The target is the bacterial S23 ribosomal protein.

Target sequence: MESYKELMVWQKAIELVVKVYQITKTFPQQERYALTSQIQRAVTSIPANIAEGWGRGSTKEYIHHLKISRGSLMELETHLIVAQRLQYILNLESLKLIQQEIEVIGKMLNKLIISLEKRI

Starting nanobody, numbered sequentially along the chain: QVQLVESGGGSVQAGGSLRLSCAASGRTFSNYAMAWFRQAPGKERENVAVISFSGDRTYYAESVKGRFTISRDNAKNTVYLQMNSLKPEDTAVYYCAAGLANYLRSFGPDDVDYWGQGTQVTVSS

The predicted pose of the binder on its target:
Amino acid sequence: MESYKELMVWQKAIELVVKVYQITKTFPQQERYALTSQIQRAVTSIPANIAEGWGRGSTKEYIHHLKISRGSLMELETHLIVAQRLQYILNLESLKLIQQEIEVIGKMLNKLIISLEKRI
Amino acid sequence: QVQLVESGGGSVQAGGSLRLSCAASGRTFSNYAMAWFRQAPGKERENVAVISFSGDRTYYAESVKGRFTISRDNAKNTVYLQMNSLKPEDTAVYYCAAGLANYLRSFGPDDVDYWGQGTQVTVSS
């Protein structure tokens, strides 16, 4: 029934959400409604827009939402760099692995977008 | 950068078994779907088996279903192809491949980012 759940990029994005929520647990409480909130909003938007685009039913709407997902991915990356520079992230190896996953998801989104653009 | 090195190829009589291994470099192994392709003389390179980055989904070519099993060990950065009930038609160079596929069923050569050098499998009648 759930064909967007078969997409590997959606599955990886869900895993990324979990990892990013875990890394933000050590952020200062004063960031709860600031940087922490922005990071969590950006990362959850990634799989949400993949699913929404799939559900819209037209190829143009699908591409549009995949591009929104890609934008949220870049926003997330930027916020994580800020968090690192503020020294909120204590386990830098975990951050490096998250950044590699961001790169992979970006490549997967690009491949999907290019493939869909050939159909219109 | 990912480097892929296959091993375990060789000659075997029909009905026999072989296990191919593919060692991958780097921590990025667990981010890639992995596949085995094969190329027999005079034929195009074809997908034999694919496994998702996490290992929980697999797809097989119809010609090998029930006889071949793909698996991976992300801790060892290794992917395997267990080949049972081998037939002369299975004779080919087998290639390990890594790529960023959105759909495993349609994982083709254009989805491959990194290829191994190949290992020969010969099945005699």

All structures and binding outcomes here are computed predictions, not measurements.

## Candidate 1: F53D and R57N

Versus the starting design, the F53D/R57N variant is predicted to bind about equally well. In CDR2, F53 packs against target M8, Q11, K12 and E15, whereas D53 forms a salt bridge with K12. N57 drops the faint contacts of R57. Binder N31 loses its hydrogen bond to K12, while binder L100 gains target M108. These trades may cancel, and the starting design remains the running best.

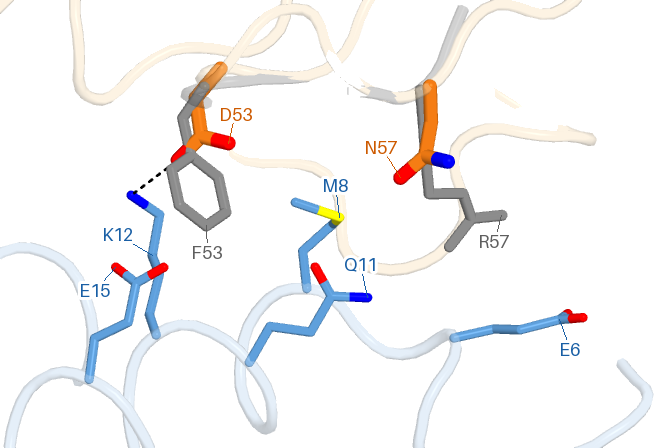
F53D and R57N near target M8, K12 and E15, with old side chains gray, new ones orange and target residues blue. In every panel, a dashed line is a polar contact in that particular model; the text counts only contacts that most of the models share.

## Candidate 2: D111Y

D111Y, in CDR3, is predicted to weaken binding relative to the running best. The aspartate only grazes target K111, while the tyrosine hydrogen-bonds to target S115. Removing a negative charge near the lysine may cost more than that bond returns. D111 stays.

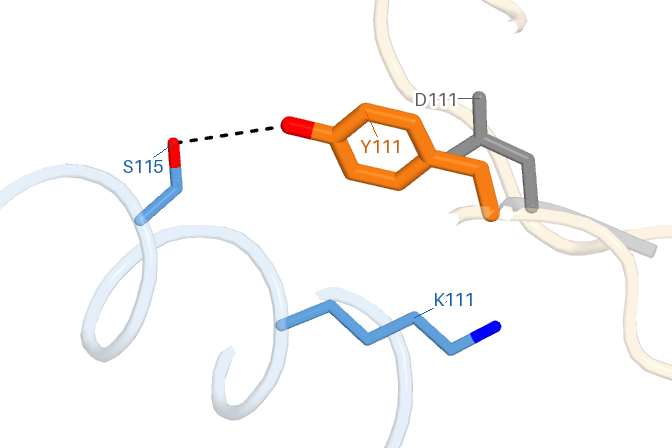
D111Y with target K111 and S115.

## Candidate 3: F53H

Set against the running best, F53H comes out ahead in the prediction. Histidine gives up the phenylalanine's packing on target M8 and Q11, keeps K12 and E15, and adds a hydrogen bond to E15. A ring that can both pack and hydrogen-bond seems to suit this charged patch. F53H is carried forward.

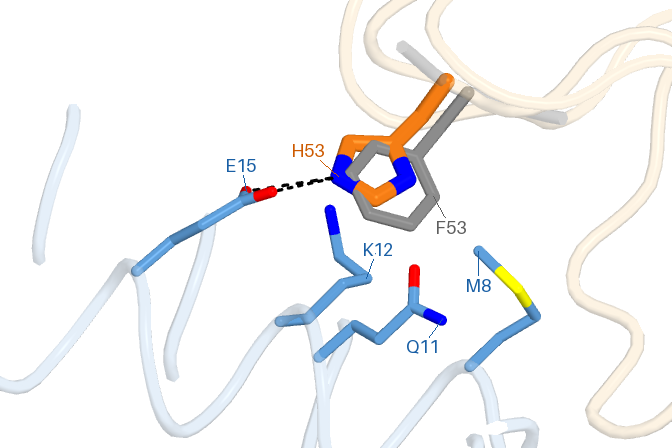
F53H with target M8, Q11, K12 and E15.

## Candidate 4: S52Y

The S52Y variant is predicted to lose much of its affinity. The small CDR2 serine sits at the edge of target M8, and with tyrosine there the complex cannot be modelled reliably. The ring probably lacks room. S52 stays.

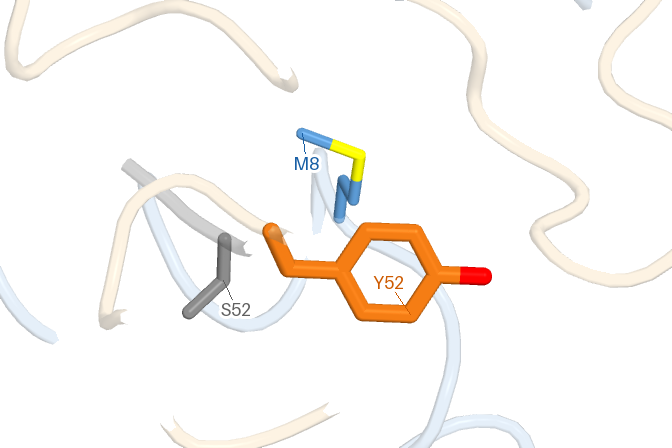
S52Y with target M8.

## Candidate 5: L104R and R105S

For the L104R/R105S variant, predicted affinity falls sharply. In CDR3, L104 packs against target M8 and R105 forms a salt bridge with target E6. The mutations put a charge at the hydrophobic contact and remove the charge from the ionic one. No dependable binding mode emerges, and either could be responsible. Neither is kept.

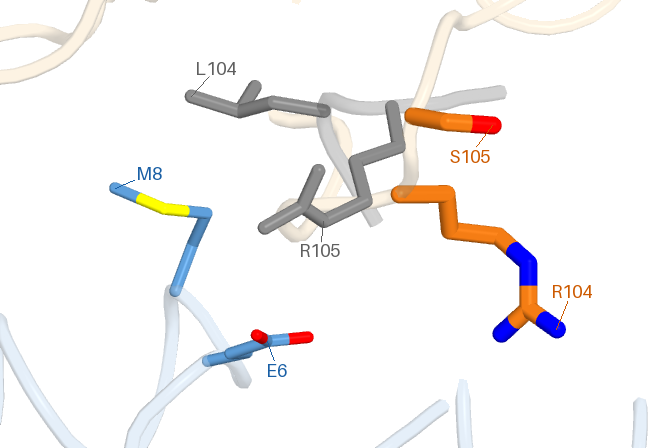
L104R and R105S laid onto the earlier design's pose, with target E6 and M8.

## Candidate 6: Y103V

Versus the running best, the Y103V variant is predicted to be the weaker binder. The CDR3 tyrosine lies against target M1 and L7, but valine retains only M1. The shorter side chain apparently cannot cover the same hydrophobic surface, so Y103 stays.

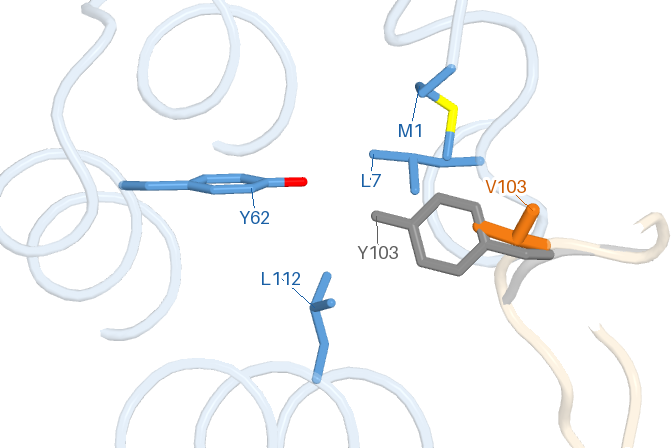
Y103V with target M1, L7, Y62 and L112.

## Candidate 7: T28H and A101M

T28H with A101M is expected to make the binder far less potent. T28 in CDR1 brushes target Q100, and A101 in CDR3 lies lightly against target M8 and M108. With both enlarged, the binder's placement becomes uncertain. Crowding is plausible but cannot be assigned to either site, and the pair is dropped.

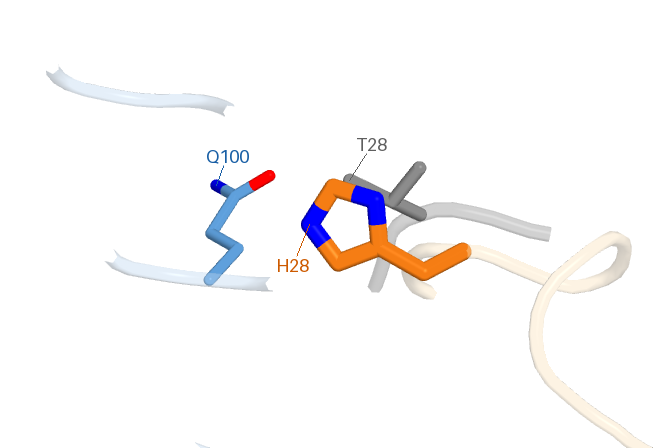
T28H with target Q100.

## Candidate 8: H53K and Y103K

Compared with the running best, H53K with Y103K fares much worse in predicted binding. The mutations remove the histidine that bonds to target E15 and the tyrosine that covers target M1 and L7, leaving no reliable pose. K53 might be repelled by target K12, and K103 is a poor match for a hydrophobic patch. Both are discarded.

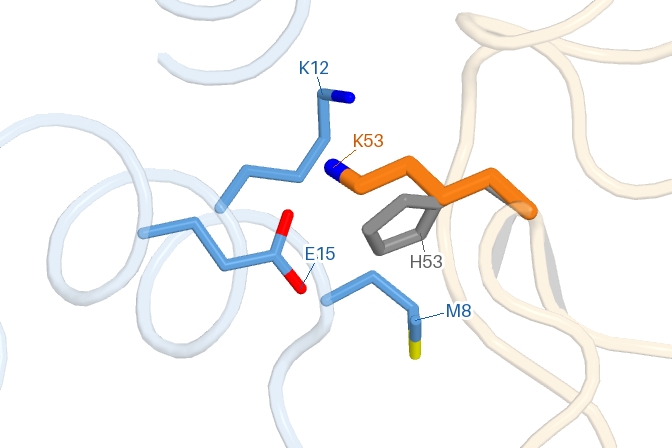
H53K laid onto the earlier design's pose, with target M8, K12 and E15.

## Candidate 9: R105Y

The R105Y variant loses predicted affinity. The arginine's salt bridge with target E6 gives way to a glancing contact with target E2. Binder N102 gains packing on target L7, while binder H53 loses its packing on E15. The missing charge pair is the likeliest cause, and R105 stays.

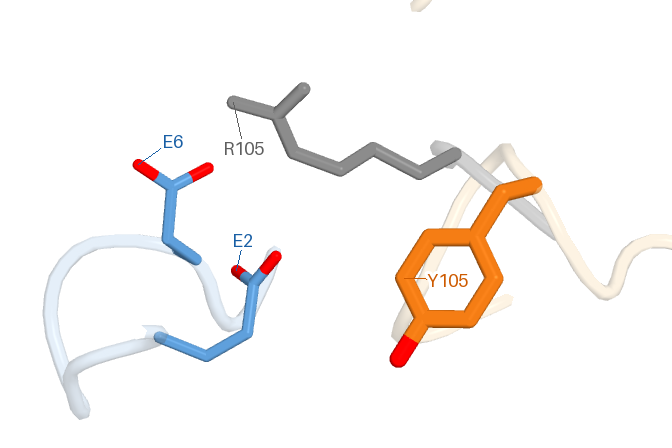
R105Y with target E2 and E6.

## Candidate 10: R27L and S52A

For the R27L/S52A variant, predicted affinity holds roughly steady. Neither arginine nor leucine at CDR1 position 27 makes a lasting contact here, and A52 skims target M8 as serine does. Alongside S52Y, this suggests that small size matters more at 52 than the hydroxyl. The running best is unchanged.

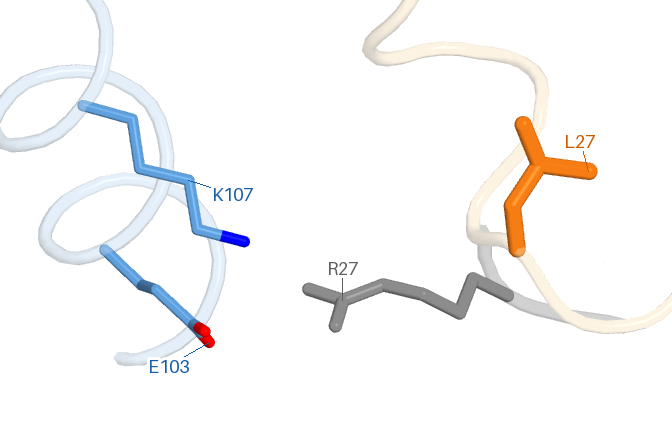
R27L with target E103 and K107.

## Candidate 11: N31D

Versus the running best, the N31D variant is predicted to be the weaker binder. Both residues at this CDR1 position pack against target V104. D31 adds a backbone hydrogen bond to target K12 but brings its negative charge close to target E101, and binder H53 loses packing on E15. Repulsion from E101 may outweigh the new bond. N31D is dropped.

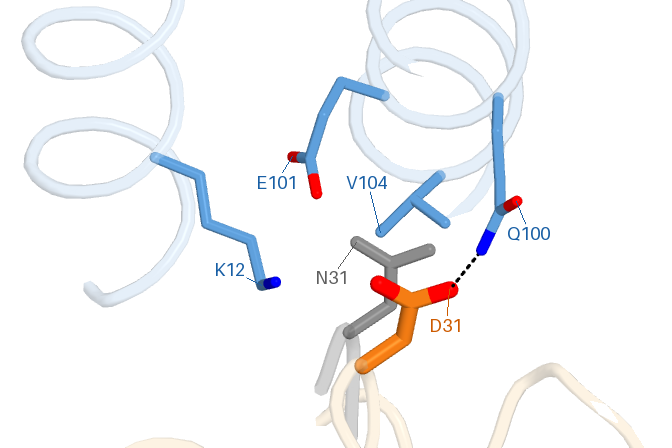
N31D with target K12, Q100, E101 and V104.

## Candidate 12: N102Y and D113Q

N102Y with D113Q is predicted to leave the binder much less potent. In CDR3, N102 pairs its backbone with that of target M8, packs on V9 and hydrogen-bonds to the backbones of V9 and M108. D113 forms a salt bridge with target K111. The variant has no trustworthy pose, which could reflect the bulky ring, the lost charge or both. Neither mutation is kept.

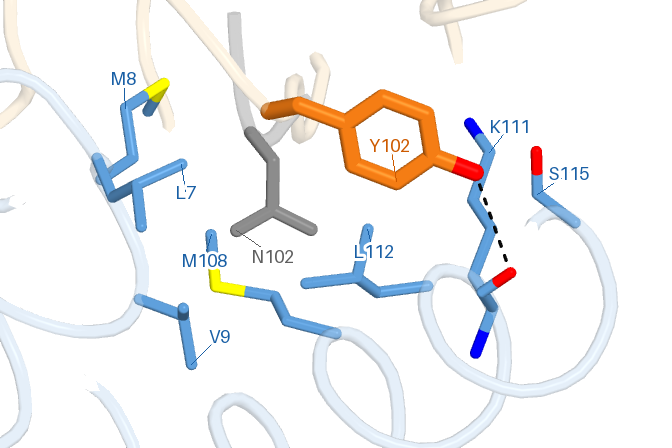
N102Y with target L7, M8, V9, M108 and K111.

## Candidate 13: Y103L and L104Y

Against the running best, Y103L with L104Y is computed to bind far worse. L103 holds target L7 but loses M1, and Y104 makes no stable contact where leucine packs against target M8. Although the swap preserves the loop's composition, each site seems to need its own shape. The original order stays.

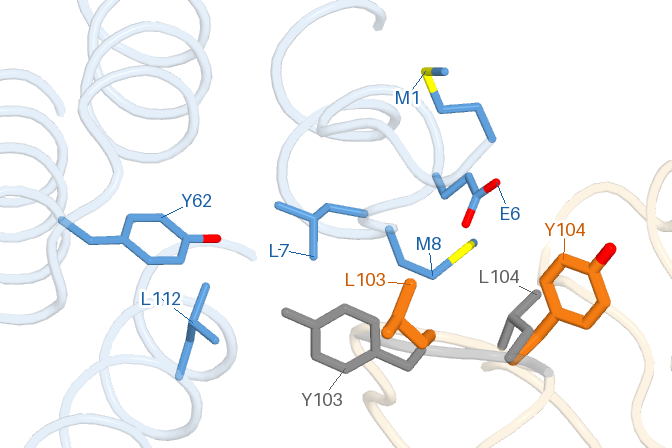
Y103L and L104Y with target M1, E6, L7 and M8.

## Candidate 14: A101P

The A101P variant gains predicted affinity. Alanine only brushes target M8 and M108, whereas proline packs against M8. Binder A33 and H53 also close onto M8, and binder Y103 gains target E6, although binder N102 loses its V9 contacts and its bond to M108. The compact, rigid ring may hold CDR3 in a shape that fits around M8. A101P joins the running best.

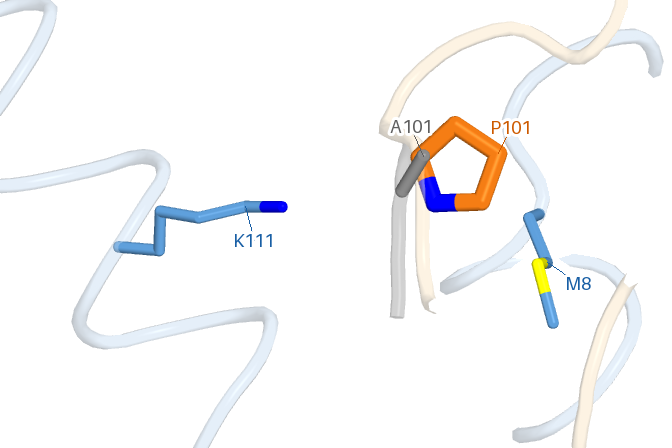
A101P with target M8 and K111.

## Candidate 15: T28I and Y103Q

For the T28I/Y103Q variant, predicted affinity declines. In the running best, T28 now hydrogen-bonds to target Q100, which the isoleucine side chain cannot do. Y103 packs on target E6 and L7 and hydrogen-bonds to W54, whereas glutamine only skims E2, E6 and L7. Either loss could explain the decline, and both mutations are dropped.

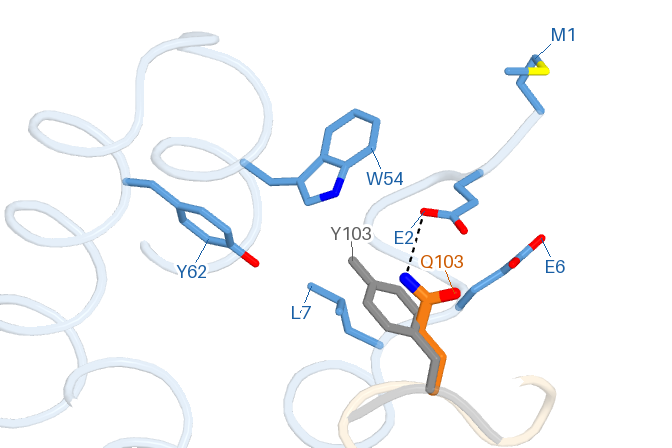
Y103Q with target E2, E6, L7 and W54.

## Candidate 16: N31L and S54N

Versus the running best, the N31L/S54N variant is expected to be the stronger binder. L31 gives up the asparagine's side-chain hydrogen bond to target K12, keeps the backbone one, and extends its packing from V104 to Q100 and E101. In CDR2, N54 hydrogen-bonds to target E15, where serine has no regular contact. Binder Y103 loses its bond to W54. Broader uncharged packing and the new polar contact may each help, and both mutations are carried forward.

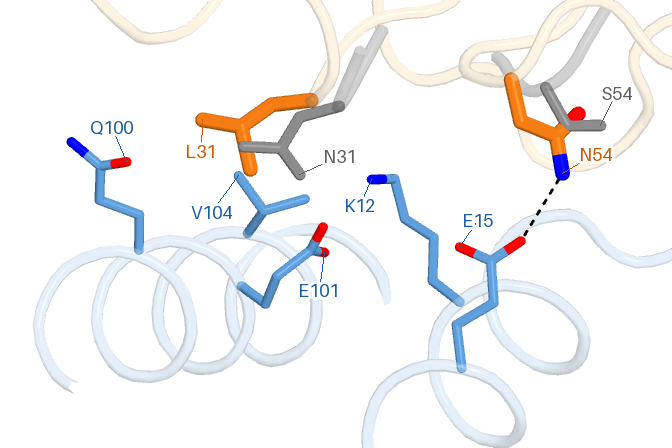
N31L and S54N with target K12, E15, Q100, E101 and V104.

## Candidate 17: G99Y

G99Y is expected to render the binder far less potent than the running best. This CDR3 glycine makes only slight contact with target M8, yet tyrosine leaves the complex without a convincing model. The contacts do not explain this, though the loop may need glycine's small size or backbone freedom. G99 stays.

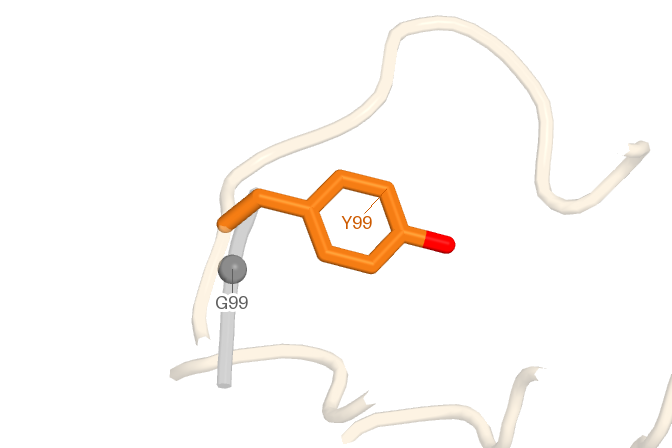
G99Y, with no target residue close enough to be drawn.

## Candidate 18: N102L

Compared with the running best, N102L is about equivalent in predicted binding. Leucine preserves the backbone hydrogen bond with target M8 and adds packing on target K111 and L112, to no clear benefit. In this loop, the backbone at 102 may matter more than the side chain. N102L is not adopted.

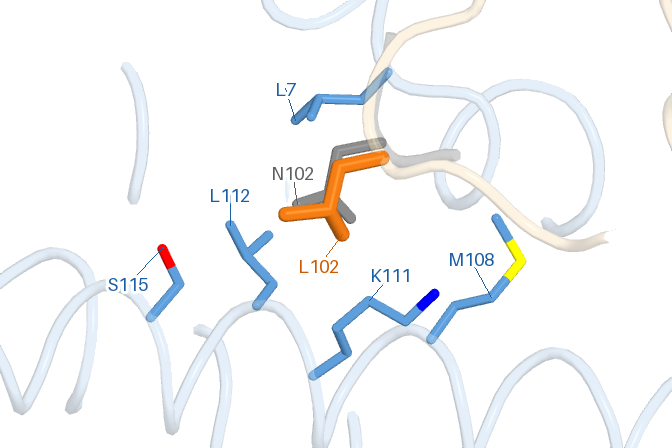
N102L with target L7, M108, K111 and L112.

## What the target wants

The best design overall is candidate 16, which carries N31L, F53H, S54N and A101P and is predicted to bind far better than the start, with a confidently modelled interface.

Final sequence: QVQLVESGGGSVQAGGSLRLSCAASGRTFSLYAMAWFRQAPGKERENVAVISHNGDRTYYAESVKGRFTISRDNAKNTVYLQMNSLKPEDTAVYYCAAGLPNYLRSFGPDDVDYWGQGTQVTVSS

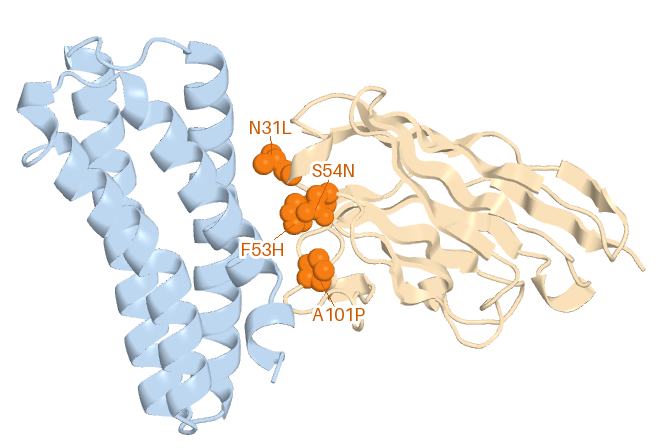
The final complex, with the target pale blue, the binder pale orange and the side chains that differ from the start as orange spheres.

The predictions favor a close fit around target M8, with binder A33, H53 and P101 packing against it and the backbone of 102 hydrogen-bonded to it. Nearby, they favor small residues at 52 and 99, tyrosine at 103 over target E6 and L7, and leucine at 104. Target E15 suits hydrogen-bond donors, histidine at 53 and asparagine at 54. The helix bearing target V104 and M108 takes leucines at 31 and 100, with binder T28 bonding to Q100. The support for L31 and N54 is joint, and L100 is untested.

The predictions also favor keeping R105 and D111, the latter paired with target K111 in the final model. Binder R27 pairs with target E103 there, though it lies near K107 and appears replaceable in candidate 10. They argue against tyrosine at 52 or 99, a negative charge at 31 beside target E101, and a smaller side chain at 103. Added contacts alone, as at 102 and 111, do not ensure stronger predicted binding.